# Redesigning a minibinder for a Pseudomonas CN hydrolase domain-containing protein

The target is a CN hydrolase domain-containing protein from Pseudomonas.

Target sequence: MTQRVQVLSLQTTTPDAHSSRAAHESILEFAKRETNRRAEQLISSMRRSLVALKDDSFQPLVTFVTAPELYWNIPWRSVKNVQELKQLEAFYRRTIQQHVRQIIRAFPARQWGRLILLPGTNALLTPSKQNPNRYEALNYVVAGNNFGKRSFWGAPLISMWPKRNTALIDYMGLSAEQAVEKDNELIIFDPETASPELFDGDPPLVFVYQLCETLSVNVYELSTSTAKHQRGCRLLPLFDNQPVPDLPFGIDICADYGLGRLDELRKPQVKIDFLIAAGQRTAAGKELHQSVQYVVRNDGRMSTTPDGRPHSQCELWTVIDGKTHTVIPARLVTENVWLHQFEVD

Starting binder: DDDIAVKTLRVTSRRGLKITLIITRDGDDLSFKLYVNGDEIPDFTVEKEKEDDERTFKFYFSYGGESYILETIFNDGSDPVIVFLYRNN

Every structure and binding effect described here is a computational prediction, not a measurement.

Design 1. The sequence containing D53E/N75K is predicted to bind more loosely than the starting binder, which stays in place. Originally, the binder's loop residue D53 forms a salt bridge with target R101, while N75 on strand 6 hydrogen-bonds to target Q97 and rests against L235. The variant cannot be placed reliably on the target, so its contacts are unknown, and neither replacement can be blamed alone.

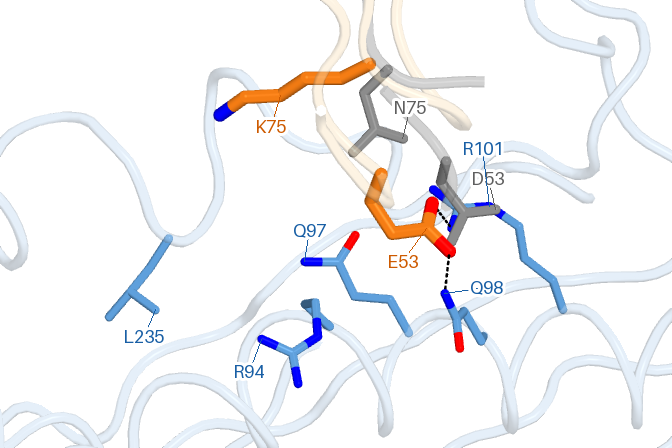
D53E/N75K, with old side chains in gray, new ones in orange, and target R94, Q97, Q98, R101 and L235 in blue. Dashes in these pictures mark polar contacts in a single prediction; some don't hold up in repeat predictions, and the text doesn't count them.

Design 2. Swap in P80N and the predicted binding ends up much stronger. The loop proline only grazes target L235, whereas asparagine sits against it and hydrogen-bonds to its backbone. Proline has no hydrogen-bond donor, so the new amide probably helps by satisfying an exposed backbone group. This becomes the best design so far.

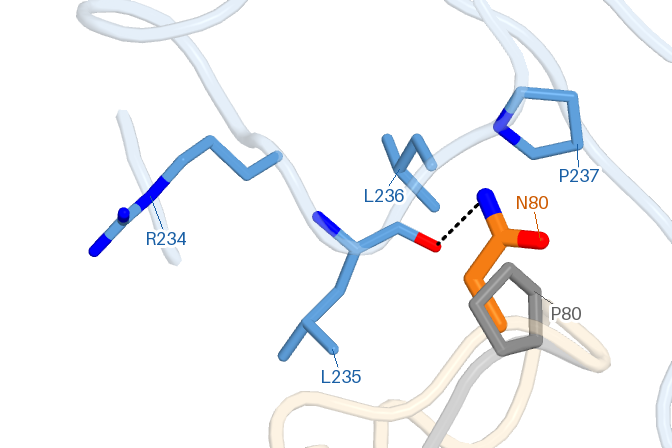
P80N beside target R234, L235, L236 and P237.

Design 3. For the I73V variant, the computed affinity holds about steady. Both side chains make only glancing contact from strand 6 with target L235, which may be why removing a carbon matters so little. The binder keeps I73.

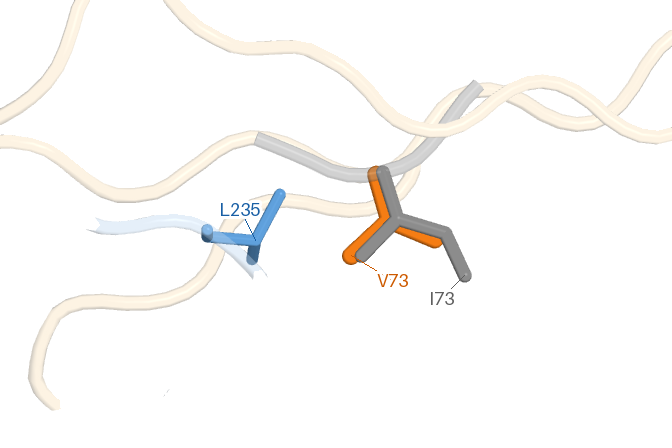
I73V with target L235.

Design 4. With R55A/F57L, the binder is expected to bind less avidly, and the pair is dropped. R55 and F57 on strand 5 both lie against target W153, and neither smaller replacement keeps a stable target contact. The tryptophan's broad ring probably loses useful cover, though the two effects cannot be separated.

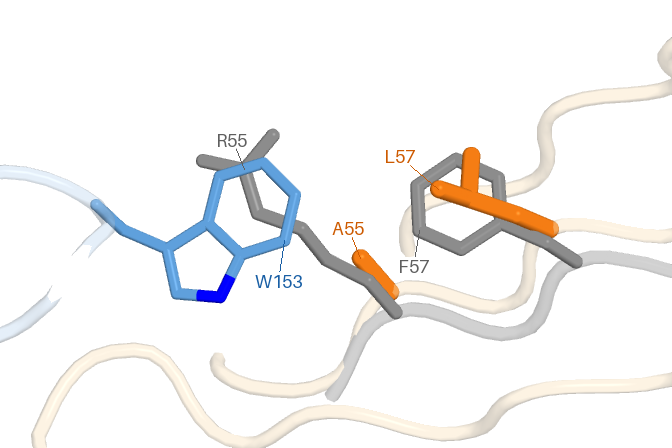
R55A/F57L around target W153.

Design 5. For predicted binding, G77N is beneficial. The loop glycine already makes a backbone-to-backbone hydrogen bond with target I158. Asparagine keeps it, adds a hydrogen bond to the backbone of target P156, and nestles against R101 and I158. Binder N80 also gains a bond to the backbone of target R234. These additions seem to outweigh the packing lost by binder D52 and D53 against target R94 and Q98. G77N joins P80N in the best design so far.

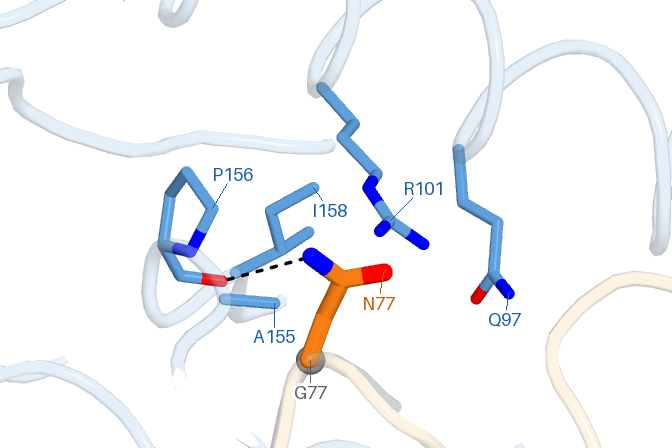
G77N among target Q97, R101, A155, P156 and I158.

Design 6. The F74N variant is modelled to associate less readily than the best design so far. Either residue touches target W153 from strand 6, but a small polar amide is probably a poorer partner for tryptophan than a phenyl ring. Binder N80 also loses its bond to target R234. F74 stays.

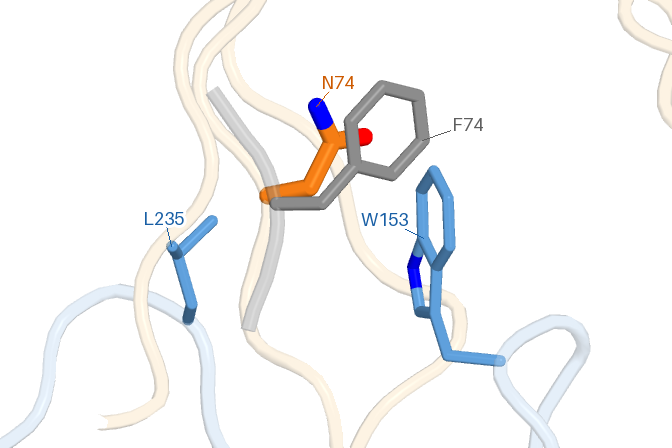
F74N near target W153 and L235.

Design 7. The sequence containing S78T is predicted to bind far more loosely and is set aside. Threonine retains this loop serine's hydrogen bond to the backbone of target L235 and its contact with L236, and even adds packing against L235. However, the bond from binder N80 to target R234 disappears. The extra methyl group may crowd a closely fitted loop.

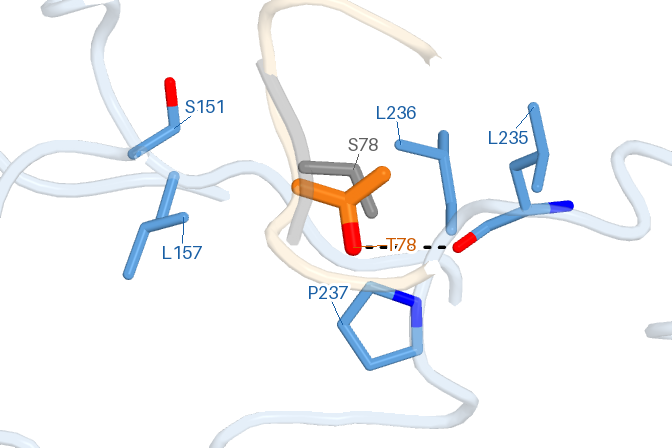
S78T with target S151, L157, L235, L236 and P237.

Design 8. Swap in I73F/S78N and the result is a far weaker predicted binder, so neither replacement is kept. Beforehand, binder I73 brushes target L235 and binder S78 bonds to that leucine's backbone. Afterwards, there is no dependable bound structure to inspect. Crowding at position 78 would fit the threonine result, but the larger residue at 73 could also contribute.

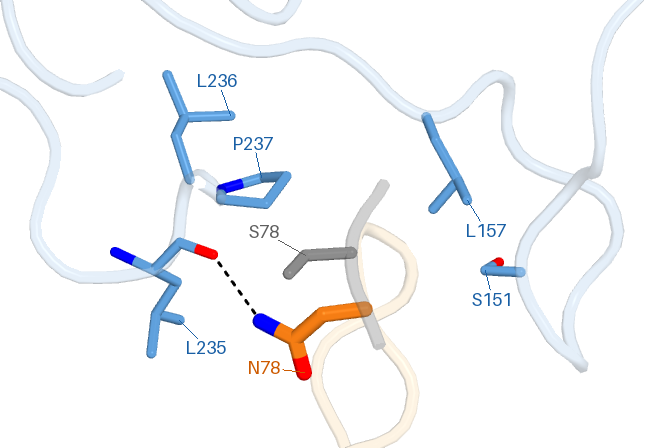
S78N with target S151, L157, L235, L236 and P237.

Design 9. For the V6T/D79N variant, the computed affinity improves. Position 6 on strand 1 hardly reaches target F152 with either residue. In the loop, N79 bonds to the backbone of F152, as D79 did, and adds contact with target S151. Elsewhere, binder D52 regains its packing against target R94 and hydrogen-bonds to Q98. A neutral amide may suit this stretch of backbone better than a charged carboxylate, but neither replacement is tested alone. Both are carried forward.

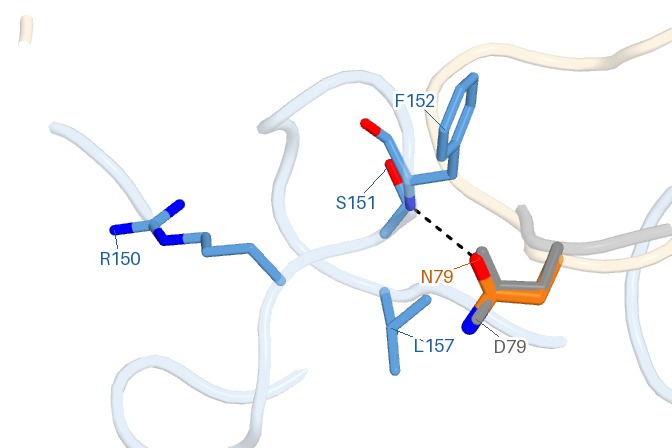
D79N beside target R150, S151, F152 and L157.

Design 10. With R55H, the binder is expected to bind much less avidly. Histidine still meets target W153, but binder D76 loses contact with that ring, and binder N80 loses its bond to target R234. New hydrogen bonds from binder N77 to target Q97 and R101 do not compensate. Arginine's reach or charge may matter here, since neither histidine nor the earlier alanine matches it. R55 stays.

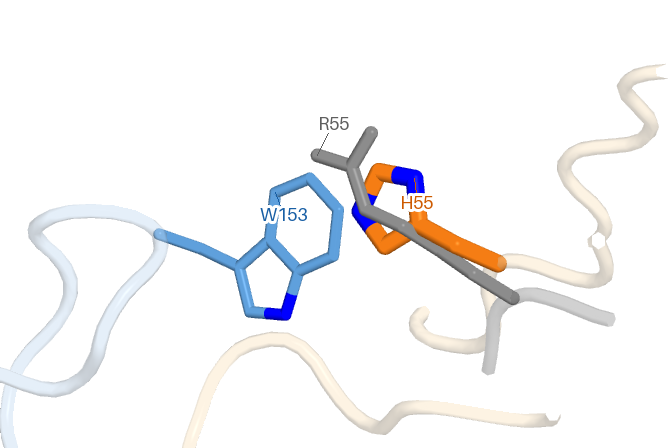
R55H against target W153.

Design 11. For predicted binding, R55H/I82Y is strongly detrimental, and the pair is discarded. On strand 7, tyrosine preserves isoleucine's contacts with target R234 and L235 and adds a hydrogen bond to the R234 backbone. H55 still touches target W153, but the losses seen with R55H alone recur, and binder D52 loses its bond to target Q98. Tyrosine does not rescue the histidine variant.

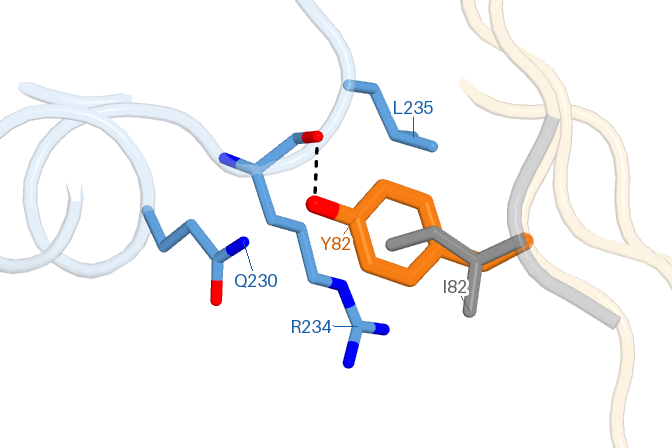
I82Y near target Q230, R234 and L235.

Design 12. The D76E/N80S variant is modelled to associate far less readily and is not kept. Glutamate preserves the loop aspartate's salt bridge with target R101, backbone hydrogen bond to S151 and contact with W153. Serine, however, loses asparagine's hold on target R234 and L235, and binder N77 loses its bond to target P156. Serine may be too short, although the longer glutamate could also disturb the loop.

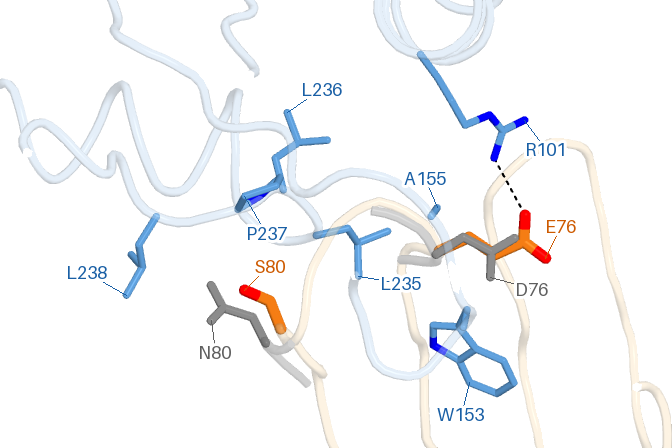
D76E/N80S with target residues including R101, W153 and L235.

Design 13. The sequence containing I82Y alone is predicted to bind more loosely. Tyrosine again keeps the contacts with target R234 and L235 and adds its bond to the R234 backbone. Binder N77 gains bonds to target Q97 and R101, while binder D52 loses its bond to target Q98. These contacts do not clearly explain the decline. I82 stays.

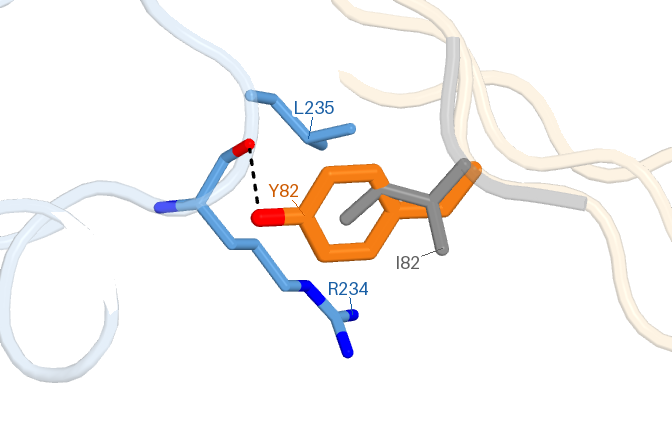
I82Y against target R234 and L235.

Design 14. Swap in K48A and the predicted binding ends up much like that of the best design so far. Neither residue at this strand 4 position makes lasting contact with the target, which fits a neutral result. K48 is retained.

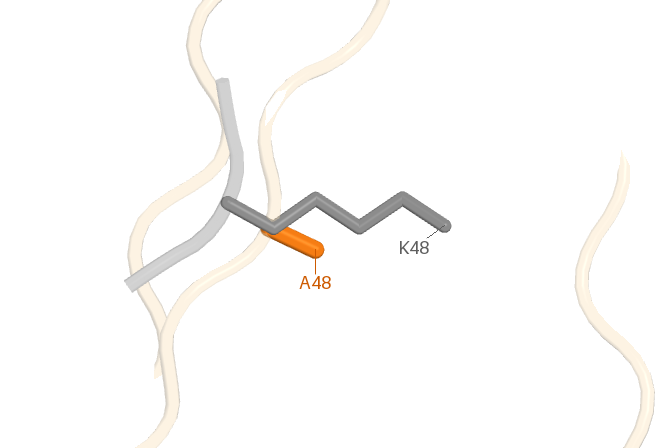
K48A, with no target residue close enough to draw.

Design 15. For the K7M/I82Y variant, the computed affinity declines sharply, and the pair is dropped. On strand 1, methionine lies against target F152 as lysine did. Y82 touches and bonds to target R234 but lacks isoleucine's contact with L235, and binder N80 loses its bond to R234. The drop exceeds that of I82Y alone, suggesting that K7M adds to the cost.

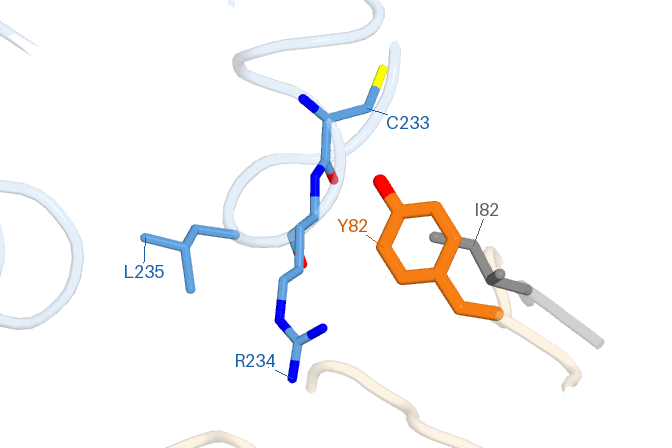
I82Y beside target C233, R234 and L235.

Design 16. With K7M alone, the binder is expected to bind less avidly. Methionine keeps the contact with target F152 and also reaches L211, but the binder shifts on the target. Binder N77 gains bonds to target Q97 and R101, while binder D52 and N80 lose theirs to target Q98 and R234. The shift may cost more than the added hydrophobic contact returns. K7 stays.

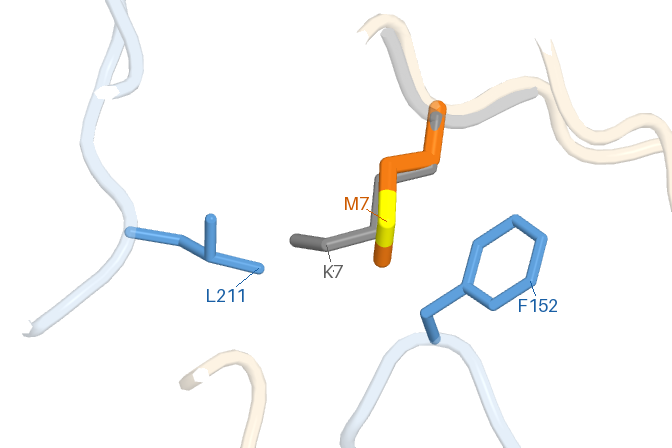
K7M with target F152 and L211, the old binder overlaid on the new pose.

The best design overall is design 9, which carries V6T/G77N/D79N/P80N. It is predicted to bind far better than the starting binder, and its interface is modelled with confidence.

Final binder: DDDIATKTLRVTSRRGLKITLIITRDGDDLSFKLYVNGDEIPDFTVEKEKEDDERTFKFYFSYGGESYILETIFNDNSNNVIVFLYRNN

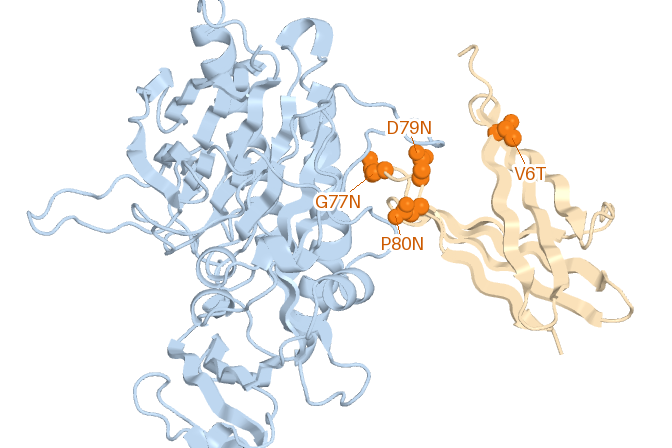
The final complex, with the target in pale blue, the binder in pale orange, and side chains that differ from the start as orange spheres.

What does this target want from a binder? The predictions favor generous cover for its aromatic loop residues, F152 and W153. Binder A5, K7, I23 and R25 surround F152, while R25, L30, R55, F57 and F74 surround W153. Arginine at 55 and phenylalanine at 74 fare better than the smaller residues tried.

They also favor a binder loop that hydrogen-bonds to the target's backbone. Asparagines at 77, 79 and 80 reach target P156, F152 and R234 respectively, and a small serine at 78 reaches L235. Nearby, binder I82 supplies nonpolar packing against target R234 and L235. On the target's helix, R94 and R101 pair with the binder's acidic D52, D53 and D76, and Q97 with binder N75.

The predictions argue against extra bulk at 78, histidine at 55, asparagine at 74, tyrosine at 82 and methionine at 7, as well as the pairs D53E/N75K, R55A/F57L and D76E/N80S. Several of these add contacts and still weaken predicted binding, so a new contact has to be weighed against what it disturbs elsewhere.